The nanobody in this example covers a surface of a DUF736 domain-containing protein from Hyphomicrobiales, built from β-strands and their adjoining loops, where charged side chains lie among hydrophobic ones. All structures and effects on binding described here are computed rather than measured.

Target sequence: MASTLATLSRTENGFRGTLSTLTIKAPIAVLENRTKKDGSDEPDFRVIATKNGFEVGAAWTRTTKTSGKEYISVSLTAPEFGKIFANIAQAPGGKEDEYVMIWNPGEN

Starting nanobody: EVQLVESGGGVVQPGGSLRLSCAASGFSVRFIGLYWYRQAAGIERELIASISSFGRTRYVDSVKGRFTISRDNSENTMYLQMNSLRAEDTGLYYCARHRDNLAYSGDDDDGAYLYWGQGTLVTVSS

Here is the predicted structure of the unmutated complex.
């Protein structure tokens, strides 16, 4: 089952919103890595806790195999929860600029 | 209502240049992936260039180095700068966007739907 880890709004340089888990409620920004060189393995985005500047994760833009449509993969790492993976997707039934970060531990 | 209106087509000599525009209404070009397609007579439309919602550009080999896609958020308009035009560049040029900006995951469907403009004609002839 997939769980929503964050509700996000699109910004000029990425996304912003609130990371919400069982024990965490923290404002975050998903910020474009403007210094990334082409062909680099560096993340396309860094995920920052906006209150204290803690880098809680990174994200990469990838393409689907069939249609070549873009999707965004996220890796979050923090002492509070270890390491988790997620995707950013457009919010279901939401406005065009609303997104969610989906934790999917049993992907399928 | 989502609309895309292409302009800037015309007749040019081989080696010449044109700049195509795609004016958008009903949505902001700032946060969406946008595409240029072209269609020669009797052939299916082909994707030639794209710009992602975060500004990354991609081109098919036949136009790399000659065409440049860009976006002006203040004008809500996408552009295609076409240089060193060749006879095989003749065709009807369309801009397009997907209905949804992001796929759910790498295994998501391939049923992406496109909104299209009406096209602008480019003729390269001497």
């Amino acid at each position: 089952m997939a769980s929503t880890l964050a509700t996000l709004s699109r910004t000029e340089n990425g996304f912003r919103g609130t990371l919400s888990t069982l024990t965490i409620k923290a404002p975050i920004a998903v910020l474009e890595n403007r210094t990334k060189k082409d062909g680099s393995d560096e993340p396309d985005f860094r995920v920052i806790a906006t209150k204290n500047g803690f880098e809680v994760g990174a994200a990469w833009t990838r393409t689907t195999k069939t249609s070549g449509k873009e999707y965004i993969s996220v890796s979050l790492t923090a002492p509070e929860f270890g390491k988790i993976f997620a995707n950013i997707a457009q919010a279901p039934g939401g406005k065009e600029d609303e997104y969610v970060m989906i934790w999917n531990p049993g992907e399928n | 209502e989502v609309q895309l209106v292409e302009s800037g087509g015309g007749v040019v000599q081989p080696g010449g240049s044109l700049r195509l525009s795609c004016a958008a209404s009903g949505f902001s070009v700032r946060f969406i992936g946008l595409y240029w397609y072209r269609q020669a007579a009797g052939i299916e439309r082909e994707l030639i260039a794209s710009i992602s919602s975060f500004g990354r550009t991609r081109y098919v080999d036949s136009v790399k180095g000659r065409f440049t896609i860009s976006r002006d958020n203040s004008e809500n308009t996408m552009y295609l700068q076409m240089n060193s035009l060749r006879a095989e560049d003749t065709g009807l040029y369309y801009c397009a966007r997907h209905r949804d900006n992001l796929a759910y995951s790498g295994d998501d469907d391939d049923g992406a739907y496109l909104y299209w403009g009406q096209g602008t004609l480019v003729t390269v002839s001497s």

Numbering is sequential along each chain, with no antibody scheme applied. At the start, the binder's CDR1 meets target R10 and E12, CDR2 reaches the region around target F15 and F45, and CDR3 lies against target K69, E70, Y99 and their neighbors. Each candidate is made from, and compared with, the incumbent, the best design so far.

## Candidate 1: S105V

Binder S105, in CDR3, only grazes target T64, Y71 and N87. Replacing it with valine is computed to be unfavorable, and the starting design remains the incumbent. No reliable pose emerges, and such light original contacts do not explain the loss.

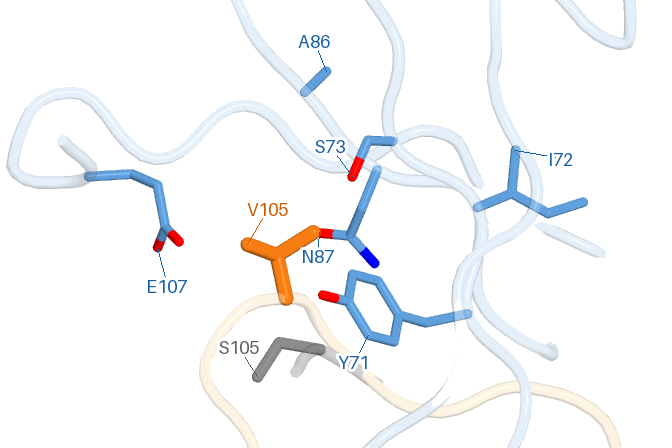
S105V near target Y71, S73 and N87, with the old side chain gray, the new one orange and target residues blue. Only one of the repeated predictions is pictured each time, with dashes for its possible hydrogen bonds; the text follows the consensus of the predictions, so the two can differ.

## Candidate 2: L102N

Asparagine replaces the CDR3 leucine that rests against target E70, I72, I88 and Y99. The substitution is computed to be unfavorable. The binder can no longer be placed with confidence, perhaps because a polar amide suits this largely hydrophobic patch poorly.

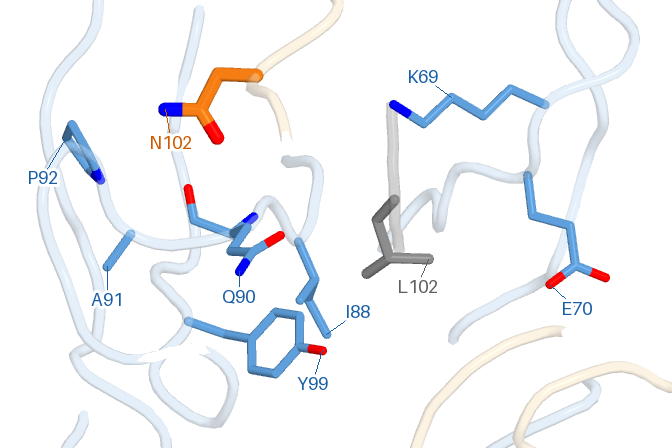
L102N laid onto the earlier design's pose, near target E70, I88 and Y99.

## Candidate 3: R56K

In CDR2, R56 forms a salt bridge with target D44. Lysine here is computed to be favorable, and R56K is carried forward. In this model it merely brushes target D38, which leaves the gain unexplained, although later models of the incumbent show it pairing with target D44.

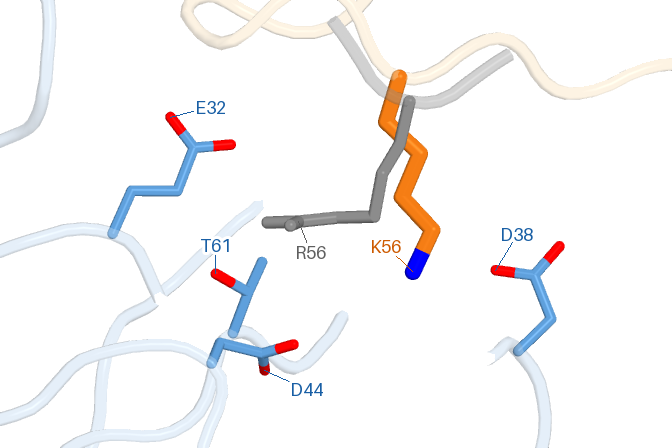
R56K with target E32, D38, D44 and T61.

## Candidate 4: N101S

Serine shortens the CDR3 asparagine that makes a backbone hydrogen bond to target Q90 and another hydrogen bond to target Y99. This change is computed to be unfavorable. Serine keeps both partners and new bonds form elsewhere, but binder D100 and D109 lose hydrogen bonds to target K69 and T66, respectively. The cost may lie in a shift of the surrounding loop.

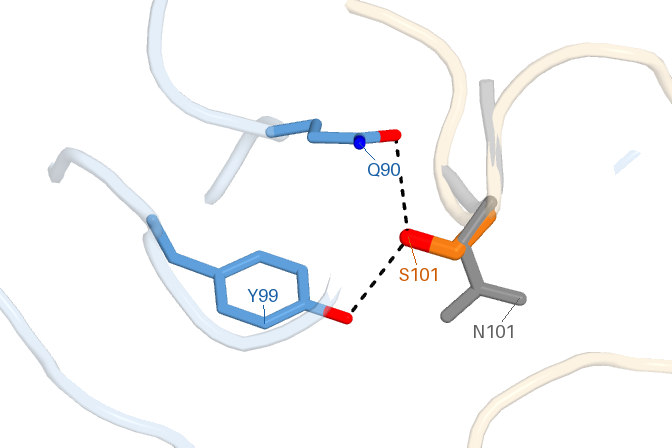
N101S with target Q90 and Y99.

## Candidate 5: H98Y

Binder H98, in CDR3, lies against target K69. Exchanging it for tyrosine is computed to be strongly favorable, giving a new incumbent. Tyrosine keeps the contact, while binder Y35 also comes to rest on that lysine and binder L47 on target G68. The larger ring probably cradles the lysine's hydrocarbon stem better and helps seat its neighbors.

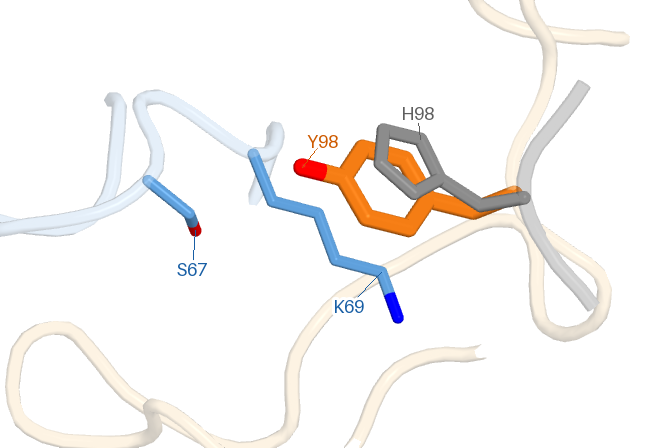
H98Y beside target S67 and K69.

## Candidate 6: F31M

Methionine takes the place of the CDR1 phenylalanine that contacts target R10 and E12. The result is computed to be neutral, so the incumbent stands. Methionine reaches both residues, suggesting that an aromatic ring is dispensable here.

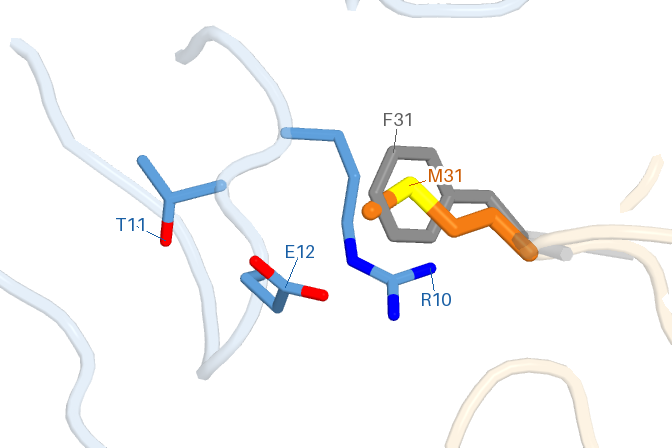
F31M beside target R10, T11 and E12.

## Candidate 7: L102F

The leucine against target E70, I72, I88 and Y99 now becomes phenylalanine. This substitution is computed to be neutral and is not kept. The ring gains target F15 and Y71 but leaves target I88, and binder K56 loses its salt bridge. Taken with L102N, this suggests that hydrophobic character matters more than exact shape.

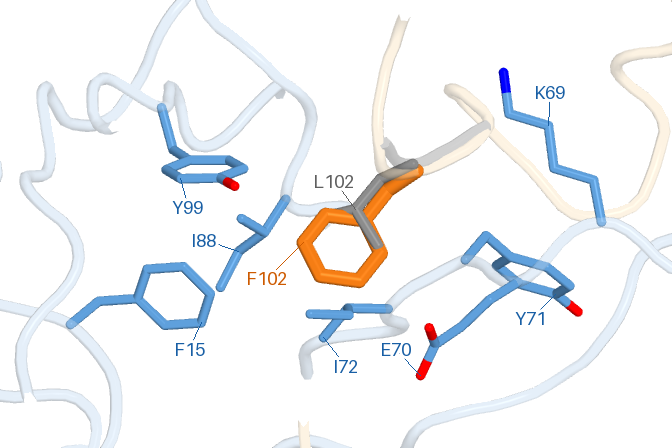
L102F among target F15, E70, Y71, I72, I88 and Y99.

## Candidate 8: F54N

The ring of binder F54, in CDR2, nestles among target R10, G14, F15, E32 and F45. Asparagine in its place is computed to be unfavorable. It only skims target D44, T61 and E70, and binder Y35 and L47 lose contacts too. A small amide presumably cannot fill the ring's partly aromatic pocket.

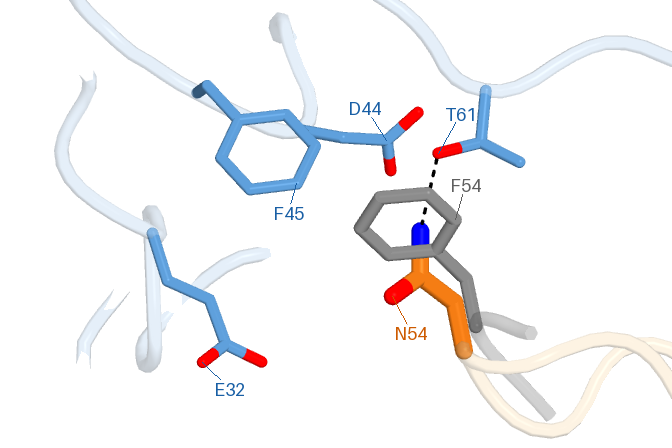
F54N, with the old binder laid onto the new pose, near target E32, D44, F45 and T61.

## Candidate 9: Y35D

Aspartate replaces the CDR1 tyrosine that leans on target K69 and hydrogen-bonds to the backbone of target E70. The effect is computed to be strongly unfavorable. No dependable pose is found; aspartate is probably too short for either role, and it may bring negative charge near target E70.

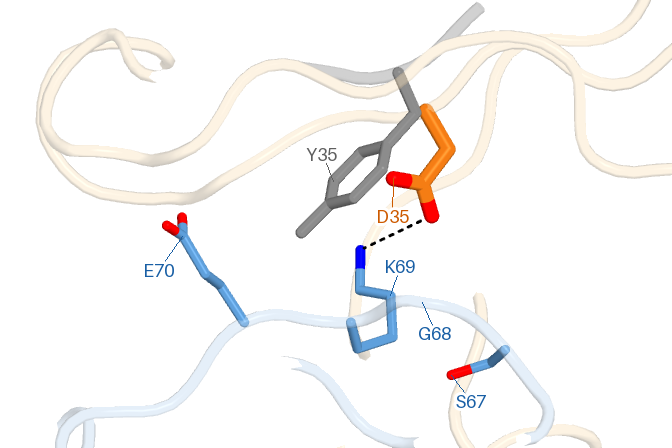
Y35D with target S67, G68, K69 and E70.

## Candidate 10: F31Q

Binder F31, still against target R10 and E12, changes to glutamine. The candidate is computed to be about equal to the incumbent, which stays. Glutamine retains only the contact with target R10, amid gains and losses in CDR2, so this position appears to tolerate polarity as well.

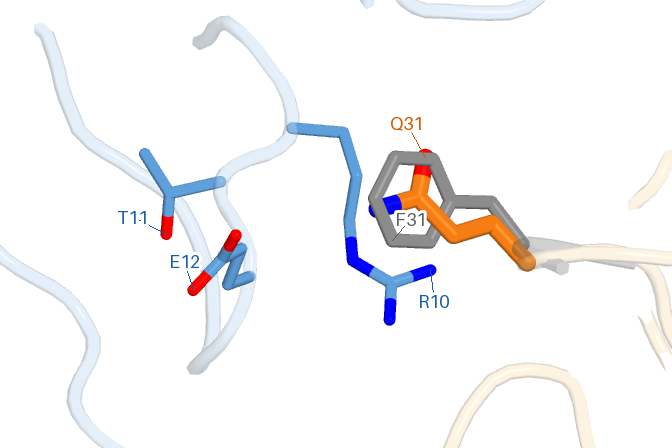
F31Q beside target R10, T11 and E12.

## Candidate 11: S52L

In CDR2, S52 makes only glancing contact with target E70. A leucine is computed to be favorable, and S52L joins the incumbent. It presses against target T61 and E70, plausibly filling space that serine leaves empty. Binder F31, S53 and D108 gain hydrogen bonds, although binder L47 and R58 each give up a contact.

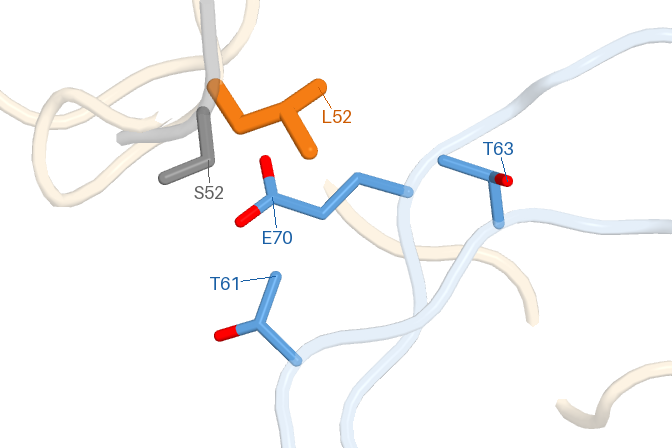
S52L with target T61, T63 and E70.

## Candidate 12: S53K

Lysine replaces the neighboring binder serine, which now hydrogen-bonds to target E70 through both backbone and side chain. This is computed to be strongly unfavorable, and the pose becomes uncertain. Although lysine complements glutamate in charge, it probably cannot fit where the small hydroxyl sits.

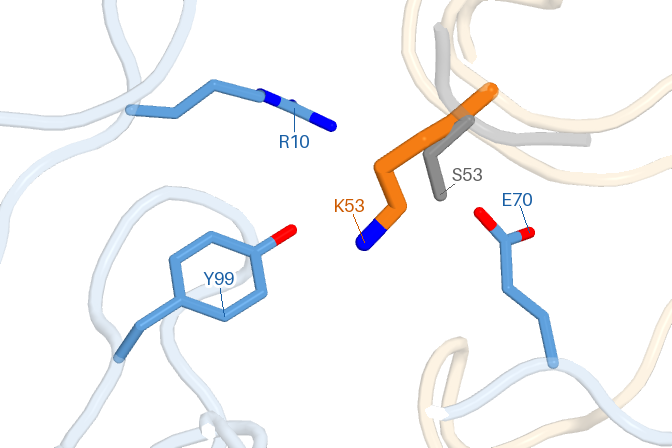
S53K with target R10, E70 and Y99.

## Candidate 13: D100Q

Binder D100, in CDR3, makes a backbone hydrogen bond to target K69. Removing its charge with glutamine is computed to be neutral, and aspartate stays. The bond persists, as is reasonable for a main-chain interaction.

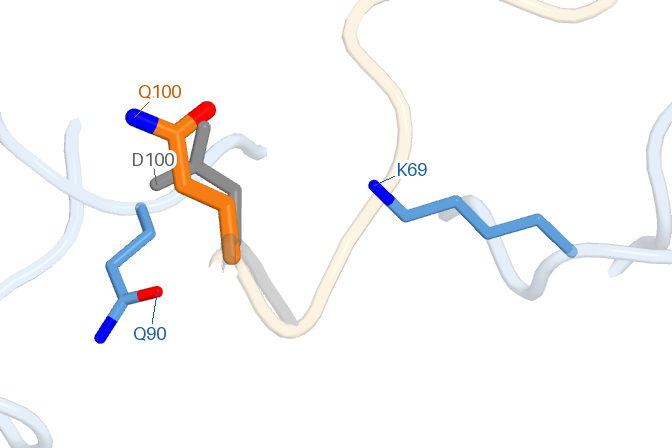
D100Q with target K69 and Q90.

## Candidate 14: F27R

Arginine replaces a CDR1 phenylalanine that scarcely reaches target E96. The exchange is computed to make little difference and is not adopted. Arginine lies against the glutamate without forming a salt bridge, while binder D110 takes over from D109 in pairing with target K69, apparently an even trade.

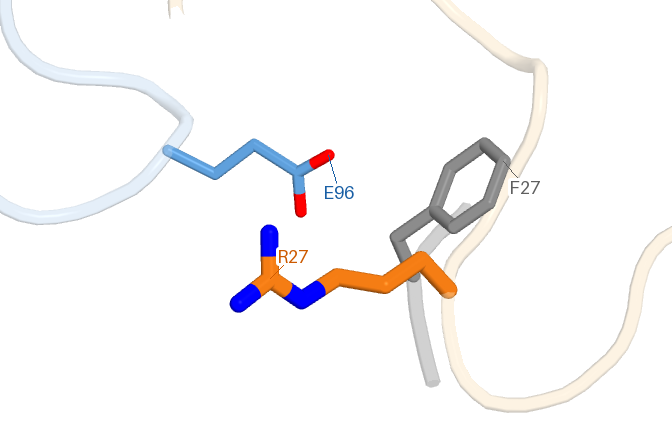
F27R beside target E96.

## Candidate 15: Y98D

The binder's Y98, resting on target K69, becomes aspartate. Against the incumbent, this is computed to be strongly unfavorable. Aspartate keeps the contact and adds a salt bridge, yet binder D100, A103 and D109 each lose an interaction with that lysine. One new charge pair seems a poor exchange for the network that the ring supports.

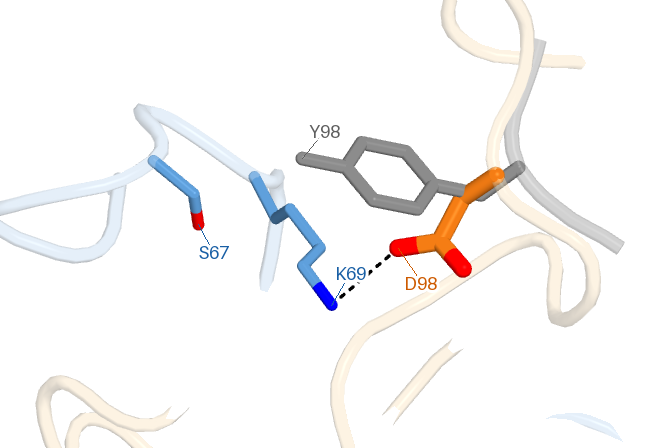
Y98D beside target S67 and K69.

## Candidate 16: D100E

Glutamate lengthens binder D100, whose backbone bonds to target K69. The change is computed to be neutral, leaving the incumbent in place. The bond survives and the side chain reaches target Q90; as with glutamine, the main chain seems to do the useful work.

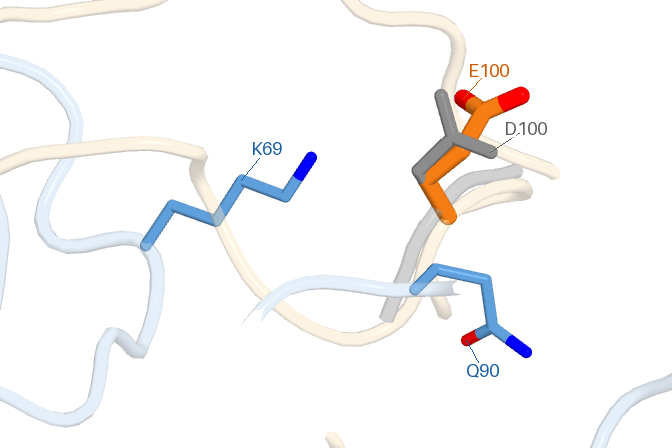
D100E with target K69 and Q90.

## Candidate 17: Y104L

In CDR3, Y104 touches target I102 and makes a backbone hydrogen bond to target N87. Leucine is computed to be comparable and is not carried forward. It preserves the bond but loses the packing, which therefore appears to contribute little.

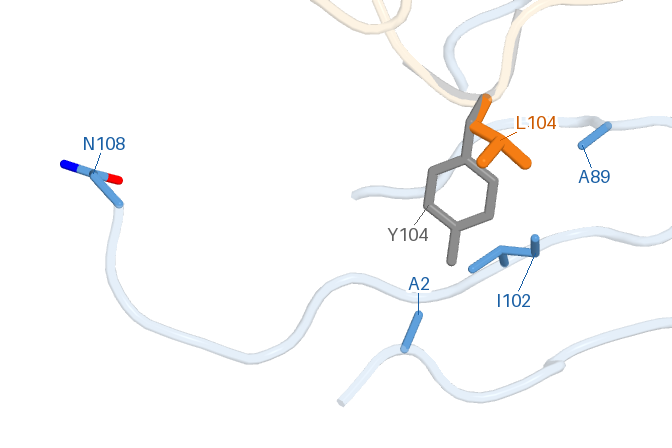
Y104L with target A2, A89 and I102.

## Candidate 18: F54G

Glycine removes the binder ring that sits among target R10, G14, F15, E32 and F45. The substitution is computed to be unfavorable. Only faint contacts with target E32 and E70 remain at this position, and binder F31, Y104 and D109 lose polar interactions. As with asparagine, an unfilled pocket is the likely cause.

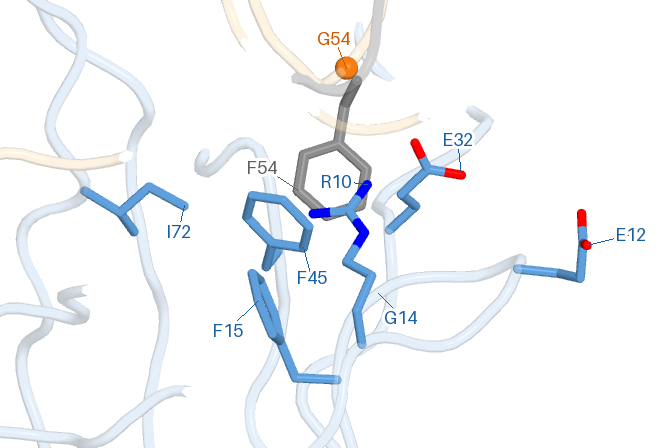
F54G among target R10, G14, F15, E32 and F45.

## Candidate 19: D107Q

Binder D107, in CDR3, lies just within reach of target T64. Glutamine is computed to be neutral, and the incumbent is unchanged. The contact stays marginal, consistent with a position at the edge of the interface.

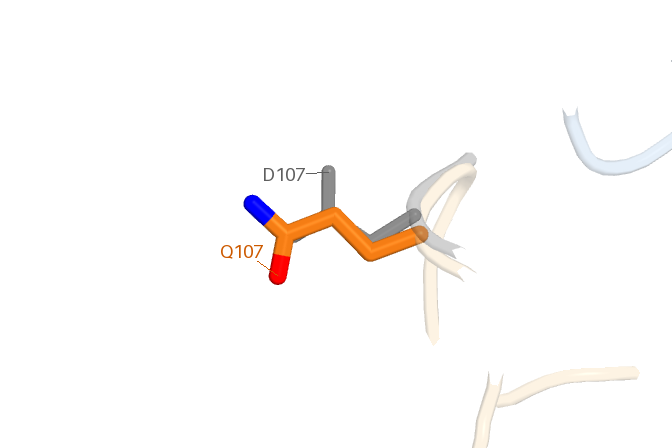
D107Q, with no target residue close enough to be drawn.

## What the target asks of a binder

The best design carries S52L/R56K/H98Y. It is computed to be far more favorable than the start, and its interface is predicted with confidence.

Final nanobody: EVQLVESGGGVVQPGGSLRLSCAASGFSVRFIGLYWYRQAAGIERELIASILSFGKTRYVDSVKGRFTISRDNSENTMYLQMNSLRAEDTGLYYCARYRDNLAYSGDDDDGAYLYWGQGTLVTVSS

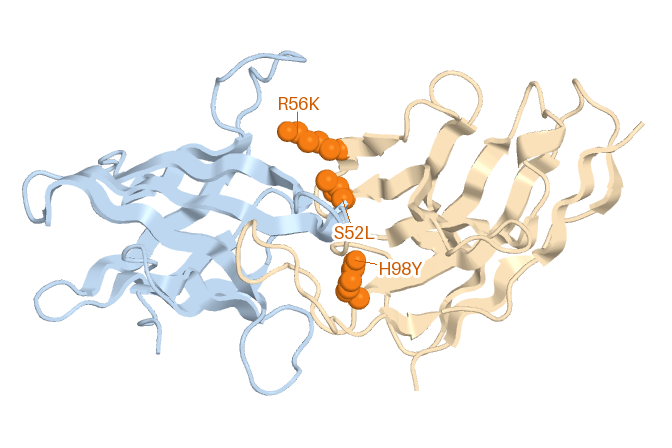
The final complex, with the target pale blue, the binder pale orange and side chains that differ from the start as orange spheres.

The predictions favor a binder that surrounds target K69 and E70. Binder Y35 and Y98 lay aromatic rings against the lysine, while binder D109 supplies the countercharge. The glutamate is met by a leucine at binder position 52, a small hydrogen-bonding serine at 53 and the backbone of binder A103.

Two hydrophobic anchors are also preferred: phenylalanine at binder position 54, against target F15 and F45, and leucine or phenylalanine at 102, against target I72 and Y99. Elsewhere on the binder, the models favor lysine over arginine at 56, asparagine over serine at 101 and serine over valine at 105. Positions 27, 31, 100, 104 and 107 tolerate the substitutions tried.

For predicted binding, the changes to avoid are shrinking the anchors or making them polar, replacing the tyrosine at 35 or 98 with aspartate, and putting lysine at 53. A nearby opposite charge on the target is not reason enough to give up a side chain that fits.